Side-chain requirements of a nanobody directed at a plant kinase site

A cysteine on a short helical turn, bordered by leucines and isoleucines, was the most distinctive residue of the site examined here. It belonged to a putative non-specific serine/threonine protein kinase from Pentapetalae, of which the sequence may represent a single domain. The binder was a nanobody of 122 residues, and both chains were numbered sequentially rather than by an antibody scheme.

Target sequence: MERITWFFMIVYYYCCMASLTMAAQTNISTDQSALLALKSCITHDPQNKILSNWSTTTQVCNWAGVTCGAGHHRVTDLNISNFGLVGTIAPELGNLSFLVNMDFTNNNFHGSLPQELSRLRQLKFICFRLNRLMGIIPSWLGSLSKLQTINLRGNKFSGSIPTAMCNLSVLQVINLGYNQLSGTLRT

Starting nanobody: QVQLVESGGGLVQAGGSLRLSCAASGRGYRIYLAGWFRQAPGKERDIVAAIYASSGRAYYADSVKGRFTISRDNAKNTVYLQMNSLKPEDTAVYYCNAFLQNLETGVLILSWGQGTQVTVSS

The two are predicted to dock like this:
């Protein structure tokens, strides 16, 4: 066996294994990091639902507002509604690749919806009702093909519904009332 | 529940014209934003045109610009697609959809028509 041939085979094998391990699948620690990033974007938590509860000393699936899927044990539901939170929507939430339901109703979240949420391909339900969110309704919502319900009522969104939203073939309900949108969307 | 009813499809020779209609049935709803889509055999469904009912502002796919015109009649709660200078490549099932606003609640639903066949012979 030639030493040069052995060397190339070993280097090739190691490079392939390194590439495979570098491309390792996500797990619950990925979800934990995304949720801790959201925790870091919260400036006020008057009910101590997140700042005291979301700790690396406890399991993510037992965190307040967090529900995991029975089979794969990844975060599928994030319901932090009515916590009175003040903060922004962390872009890292786009790494919750199993997320189906997102409910941030009745908080004081401000800023815009981050583009990274376009990665949430499993989303069926998005609710940001009664917050301080602003900006345009983003066109990337139209790429989330599983969306059934979108509730953005009671924010400061502006502009109009982007035409990309016509691509949402399974969308049942969208509530955009009490925003700054054009085209007679009151009530 | 409100329904979208499409009409106007059929067979036409290349260079000909067709006008598609999409009417929202059901009281208490109005079109906010409507679109026309098409799906040829073995291909994905693609947007063709869209229109905002209030302003009349329209969007067109590059493949149909200058040949197709989307319009609306808000009194009839209807959207139209005028298709001129038709080519065999325009052969597809054409679908309309619309964001329909419930005038009582303000909630929007997205509804789809059943599709209408357009066939352009050479």
């Amino acid at each position: 066996m030639e030493r040069i041939t052995w060397f190339f085979m070993i280097v090739y094998y190691y490079c392939c294994m390194a590439s495979l391990t570098m491309a390792a699948q996500t797990n619950i620690s990925t979800d934990q990091s995304a949720l801790l990033a959201l925790k870091s974007c919260i400036t006020h938590d008057p009910q101590n639902k997140i700042l005291s509860n979301w700790s690396t000393t406890t399991q993510v699936c037992n965190w307040a507002g967090v529900t995991c899927g029975a089979g794969h044990h990844r975060v599928t539901d994030l319901n932090i509604s009515n916590f009175g939170l003040v903060g922004t929507i962390a872009p890292e939430l786009g790494n919750l690749s199993f997320l189906v339901n997102m409910d941030f109703t009745n908080n004081n979240f401000h800023g815009s919806l981050p583009q990274e949420l376009s990665r949430l391909r499993q989303l069926k339900f998005i609710c940001f009702r009664l917050n301080r969110l602003m900006g345009i309704i983003p066109s990337w919502l139209g790429s989330l093909s599983k969306l059934q319900t979108i509730n953005l009522r009671g924010n400061k969104f502006s502009g109009s519904i982007p035409t990309a939203m016509c691509n949402l073939s399974v969308l049942q309900v969208i509530n955009l009332g009490y925003n700054q949108l054009s085209g007679t969307l009151r009530t | 529940q409100v329904q979208l009813v499409e009409s106007g499809g059929g067979l036409v020779q290349a260079g000909g014209s067709l006008r598609l209609s999409c009417a929202a049935s059901g009281r208490g709803y109005r079109i906010y934003l409507a679109g026309w889509f098409r799906q040829a055999p073995g291909k994905e469904r693609d947007i063709v045109a869209a229109i905002y009912a209030s302003s009349g502002r329209a969007y067109y796919a590059d493949s149909v610009k200058g040949r197709f015109t989307i319009s609306r009649d808000n009194a009839k709660n209807t959207v139209y697609l005028q298709m001129n200078s038709l080519k065999p490549e325009d052969t597809a099932v054409y679908y309309c959809n619309a964001f329909l606003q419930n005038l009582e609640t303000g909630v929007l639903i997205l509804s789809w028509g059943q599709g209408t066949q357009v066939t352009v012979s050479s």

All structures and effects on binding were computed, and none was tested by experiment. In the starting model, the nanobody's CDR1 and CDR2 lay against target residues S160, I161 and T163, with CDR1 also reaching C166 and L185, while CDR3 covered a largely nonpolar surface between M165 and T187. Each variant was made from the working design, meaning the best one so far, and compared with it.

The first variant combined F99→G and L110→N in CDR3. F99 had rested on target residues M165, C166, L171 and I174, and L110 on L168 and L171. Against the working design, the pair was predicted to leave a far poorer binder, and it was discarded. No reliable bound arrangement emerged. Removing a ring and making a nearby leucine polar probably uncovered much of the nonpolar patch, although the two effects could not be separated.

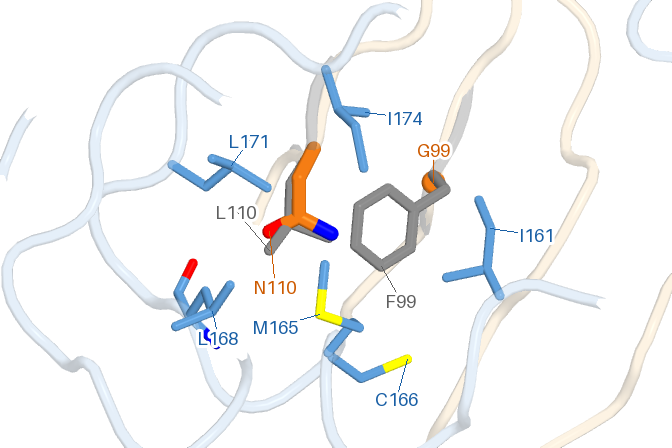
F99→G and L110→N overlaid on the earlier pose near target C166, L168, L171 and I174, with old side chains gray, new ones orange and target residues blue. Dashes in these pictures mark polar contacts in a single prediction; the text follows the consensus of the predictions, so the two can differ.

The next variant carried Y32→N in CDR1 and L108→K in CDR3. Y32 had lain against target I161 and L185 and hydrogen-bonded to the backbone of S182. L108 had touched target I174, L176 and L185 and shared a backbone hydrogen bond with I174. According to the prediction, these substitutions made the nanobody far worse at holding the target, and neither was kept. The model could not place the variant with confidence. A short amide and a charged amine both seemed poor partners for these aliphatic residues, but either might have dominated the loss.

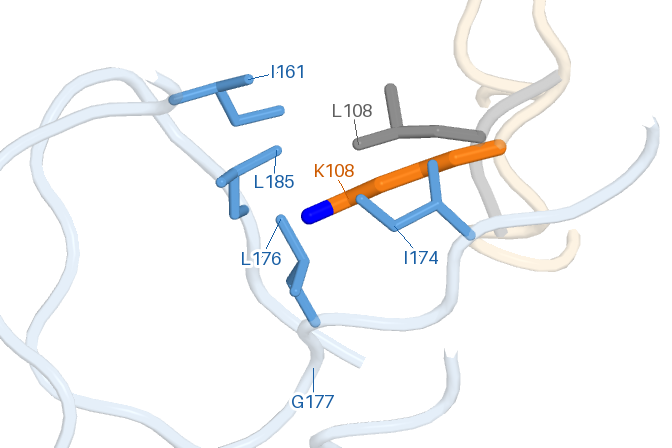
L108→K overlaid on the earlier pose beside target I161, I174, L176 and L185.

N97→Y replaced a CDR3 asparagine that had hydrogen-bonded to the backbone of target C166. In the model, this form performed on a par with the working design, which stayed unchanged. The tyrosine packed against C166 in place of the hydrogen bond. Binder I47 also gained contact with C166 and L108 with target I161, whereas binder L33 and F37 lost C166 and F99 lost target L171. The gains and losses apparently balanced.

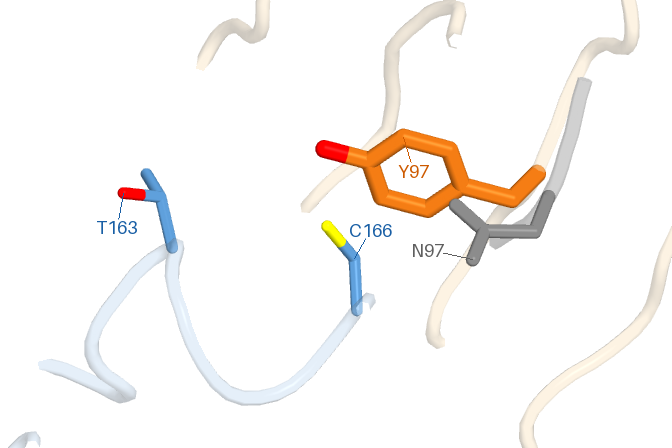
N97→Y beside target T163 and C166.

L33→A shortened a CDR1 side chain that had touched target I161, T163 and C166. The variant behaved in the calculation as a severely compromised binder and was set aside. It yielded no dependable pose. Alanine is nonpolar but offers only a methyl group, so it probably could not fill the space that leucine had occupied against the helical turn.

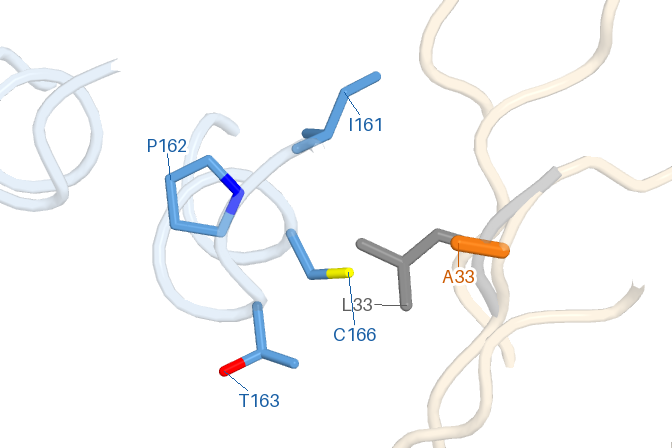
L33→A overlaid on the earlier pose near target I161, T163 and C166.

L110→T altered the CDR3 leucine that lay on target L168 and L171. This substitution was predicted to leave a poorer binder than the working design, so leucine was retained. The variant's position on the target was uncertain. Threonine is shorter and bears a hydroxyl, and it presumably covered the target leucines less well, a reading also compatible with the earlier variant containing asparagine here.

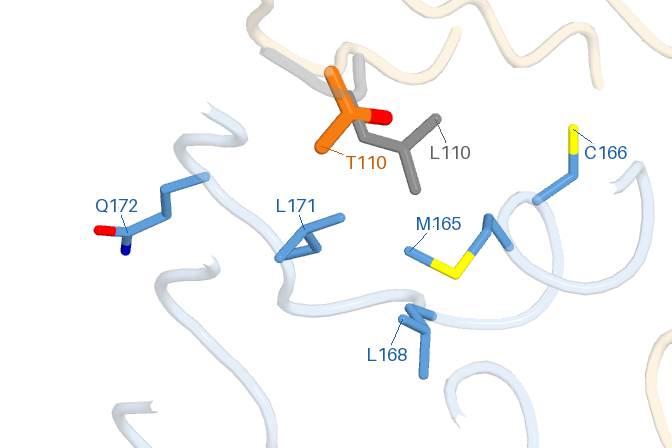
L110→T near target C166, L168 and L171.

Y32→R and L108→F were then introduced together, changing the CDR1 tyrosine that bridged target I161, S182 and L185 and the CDR3 leucine seated on I174, L176 and L185. The prediction made this nanobody much worse at holding the target, and it was not pursued. No convincing complex was obtained. Arginine may have brought charge into nonpolar surroundings, or the rigid phenyl ring may have fitted badly where leucine had sat. Because positions 32 and 108 were only ever changed together, their individual tolerances remained unknown.

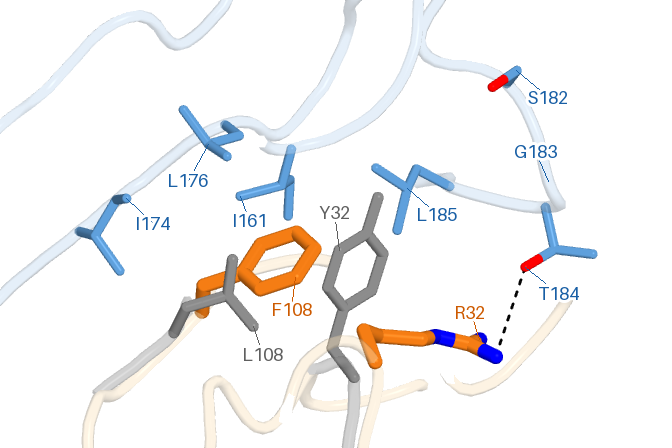
Y32→R and L108→F among target I161, I174, L176, S182 and L185.

F99→L exchanged the CDR3 ring that had spanned target M165, C166, L171 and I174 for a smaller branched side chain. This form was computed to perform better against the target and became the working design. L99 touched only I174, but binder Y59 now packed on target T163, and binder Q101 gained a hydrogen bond to target T184. The smaller residue may have let neighboring parts of the nanobody settle more favorably while keeping the position nonpolar, which glycine's missing side chain could not have done as well.

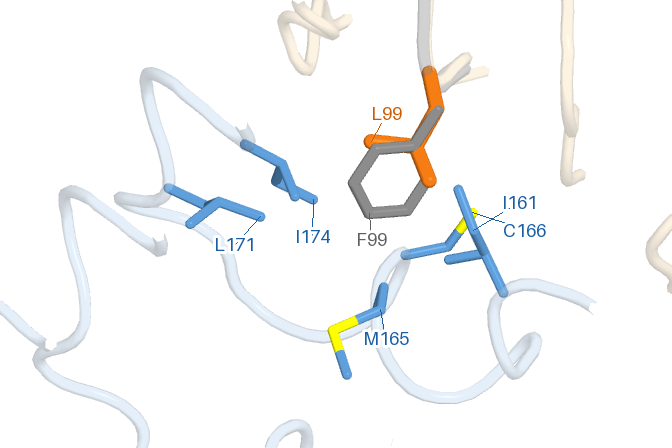
F99→L near target M165, C166, L171 and I174.

Q101→K changed a CDR3 glutamine that now hydrogen-bonded to target T184, including its backbone, and packed on L185. The variant behaved as a greatly weakened binder in the prediction and was dropped. Its binding geometry could not be established. Lysine would have placed a long, positively charged side chain beside L185 and close to target R186, plausibly an unfavorable setting for it.

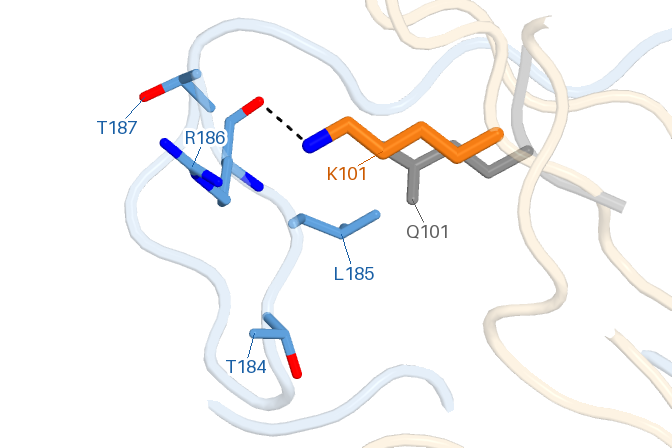
Q101→K beside target T184, L185, R186 and T187.

L33→R was tested next, at a point when the CDR1 leucine contacted target T163 and C166. It was predicted to leave a much poorer binder than the working design, and leucine stayed. The modeling gave no trustworthy placement. A bulky guanidinium group was probably hard to accommodate against the helix. Together with the alanine result, this suggested that both size and polarity mattered here.

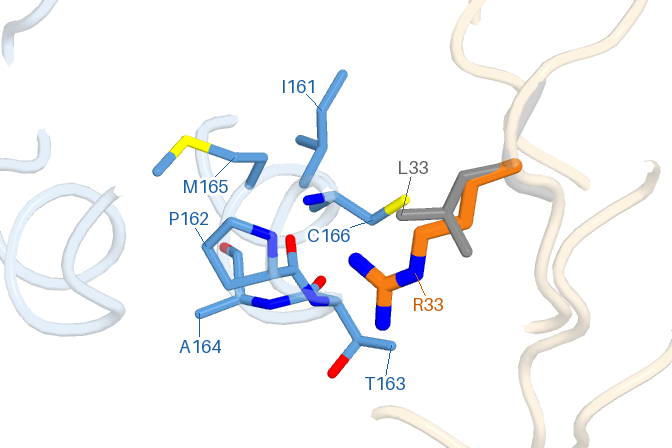
L33→R overlaid on the earlier pose near target I161, T163 and C166.

N97→W put an indole in place of the CDR3 asparagine, which by then both touched target C166 and hydrogen-bonded to its backbone. According to the prediction, the nanobody became better at holding the target, and the substitution was carried forward. W97 packed on C166 without the hydrogen bond. Binder I47 and L110 also met C166, while L33 and F37 lost it, and framework W112 reached target L168. The broad ring seemed to support a new nonpolar arrangement around the cysteine. Tyrosine had caused a similar rearrangement without benefit, but it had been tested alongside F99, so ring size was not necessarily the whole explanation.

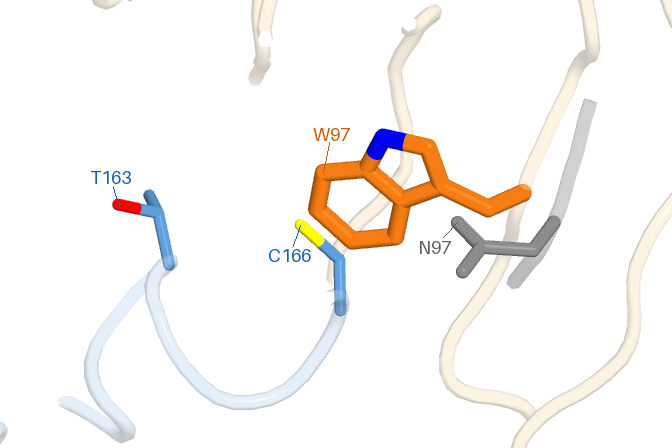
N97→W beside target T163 and C166.

The following variant paired S55→D in CDR2 with Q101→V in CDR3. S55 had made no persistent contact, whereas Q101 had packed on target L185 and hydrogen-bonded to the backbone of T184. This form performed better than the working design in the model and replaced it. D55 likewise made no steady contact, and V101 kept the packing on L185 without the hydrogen bond. Elsewhere, binder Y32 gained a hydrogen bond to the backbone of target I161, R57 formed one to target S160, and L108 packed on I161. A compact, uncharged residue may have suited L185, consistent with the lysine result, but neither substitution could be credited alone.

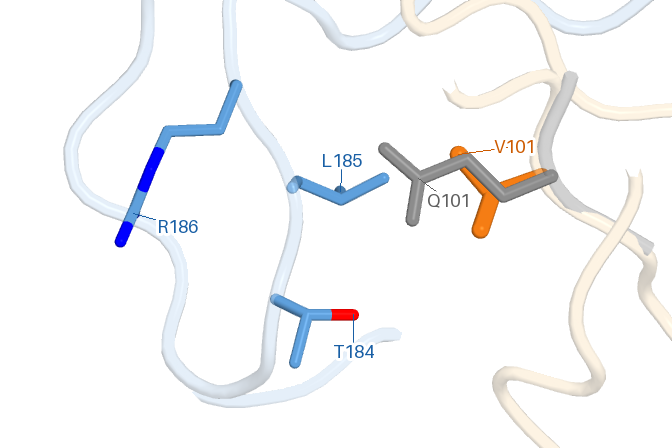
Q101→V beside target T184, L185 and R186.

E104→S shortened a CDR3 glutamate that had only grazed target T187. The variant was predicted to behave much like the working design and was not adopted. The serine had no lasting contact with the target, suggesting that the negative charge had contributed little.

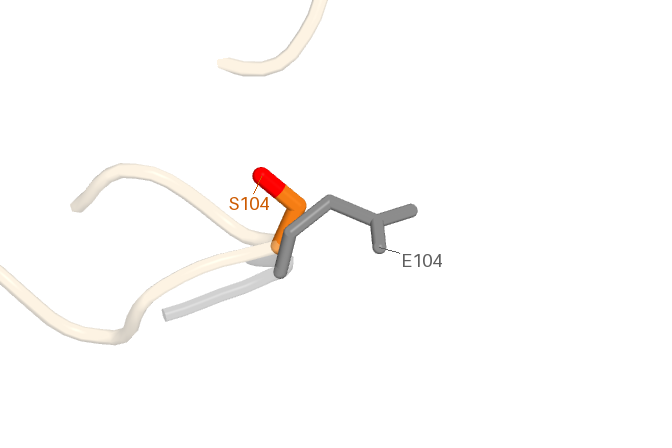
E104→S, with no target residue near enough to be drawn.

E104→D kept the charge of that same glutamate, at the fringe of target T187, on a shorter side chain. It was predicted to leave binding essentially unchanged, and glutamate remained. Aspartate also made no steady contact, so the position probably lay outside the functional interface.

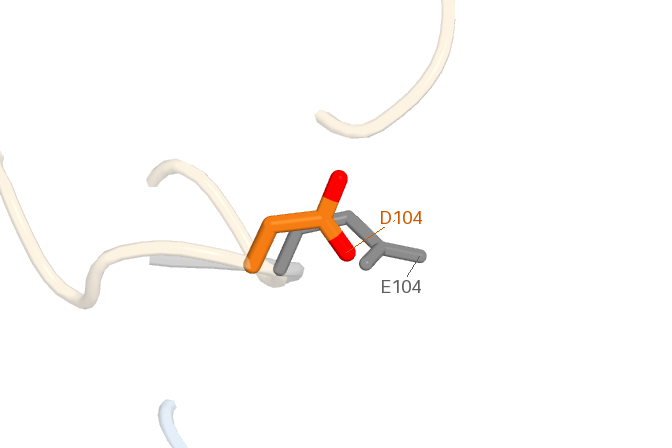
E104→D, with no target residue close enough to be shown.

L33→Q replaced the CDR1 leucine, whose target contact had narrowed to T163, with a polar residue of similar size. The prediction made the nanobody far worse at holding the target, and the variant was rejected. No credible pose was found. The leucine's limited contact did not readily explain so large a loss. Since alanine and arginine had also fared badly, it may additionally have supported the surrounding binder loops.

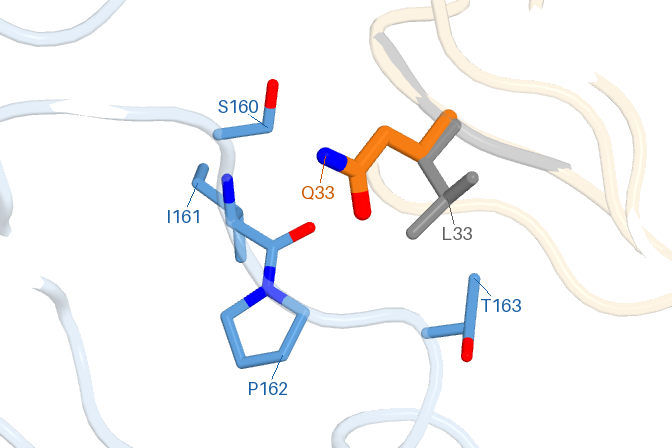
L33→Q overlaid on the earlier pose near target S160, I161 and T163.

R57→L changed a CDR2 arginine that hydrogen-bonded to target S160. This form was computed to perform worse than the working design and was not kept. L57 had no stable target contact, and binder W112 lost its packing on target L168. Leucine cannot hydrogen-bond through its side chain, so it probably gave up a useful polar anchor at this edge.

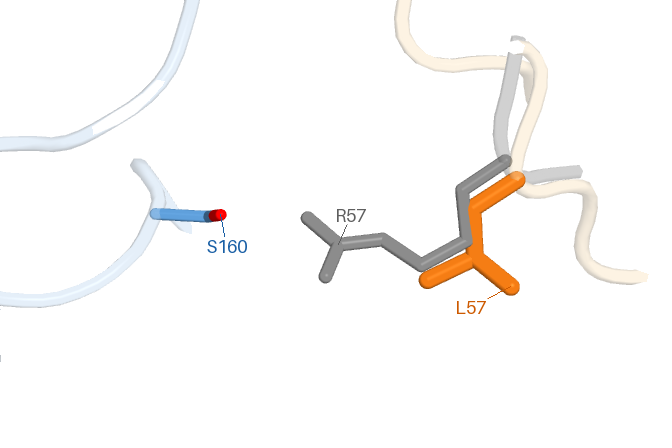
R57→L beside target S160.

The best design overall therefore carried S55→D, N97→W, F99→L and Q101→V. It was predicted to bind far better than the starting nanobody, although confidence in its modeled interface was only moderate.

Final nanobody: QVQLVESGGGLVQAGGSLRLSCAASGRGYRIYLAGWFRQAPGKERDIVAAIYASDGRAYYADSVKGRFTISRDNAKNTVYLQMNSLKPEDTAVYYCWALLVNLETGVLILSWGQGTQVTVSS

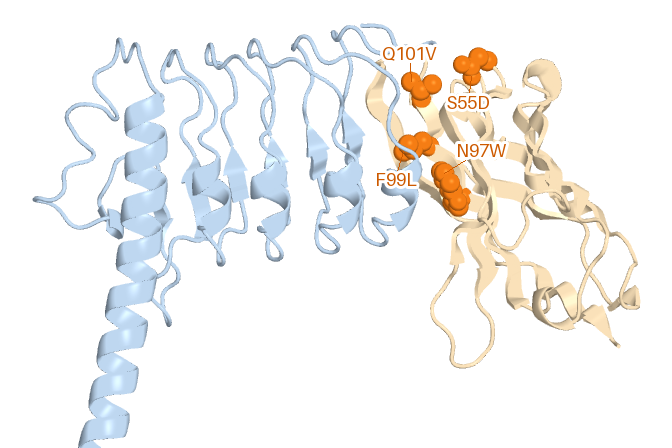
The final complex, with the target pale blue, the nanobody pale orange and side chains differing from the start as orange spheres.

Taken together, the predictions favored nonpolar cover for target C166 and L168, supplied by tryptophan at binder position 97 and leucine at 110, with framework I47 and W112 alongside. They favored leucine at 33, against target T163, and leucine over phenylalanine at 99, even though L99 had no steady target contact in the final model. The target surface formed by I161, I174, L176 and L185 was served by binder Y32, V101 and L108, whose individual contributions were not isolated. Hydrogen bonds came from binder Y32 and Y52 to the target backbone, from the backbone of L108 to target I174, and from R57 to target S160. Position 104 tolerated both small polar replacements. The predictions disfavored alanine, glutamine or arginine at 33, lysine at 101, threonine at 110 and leucine at 57, as well as the paired changes tried at 32 and 108 and at 99 and 110.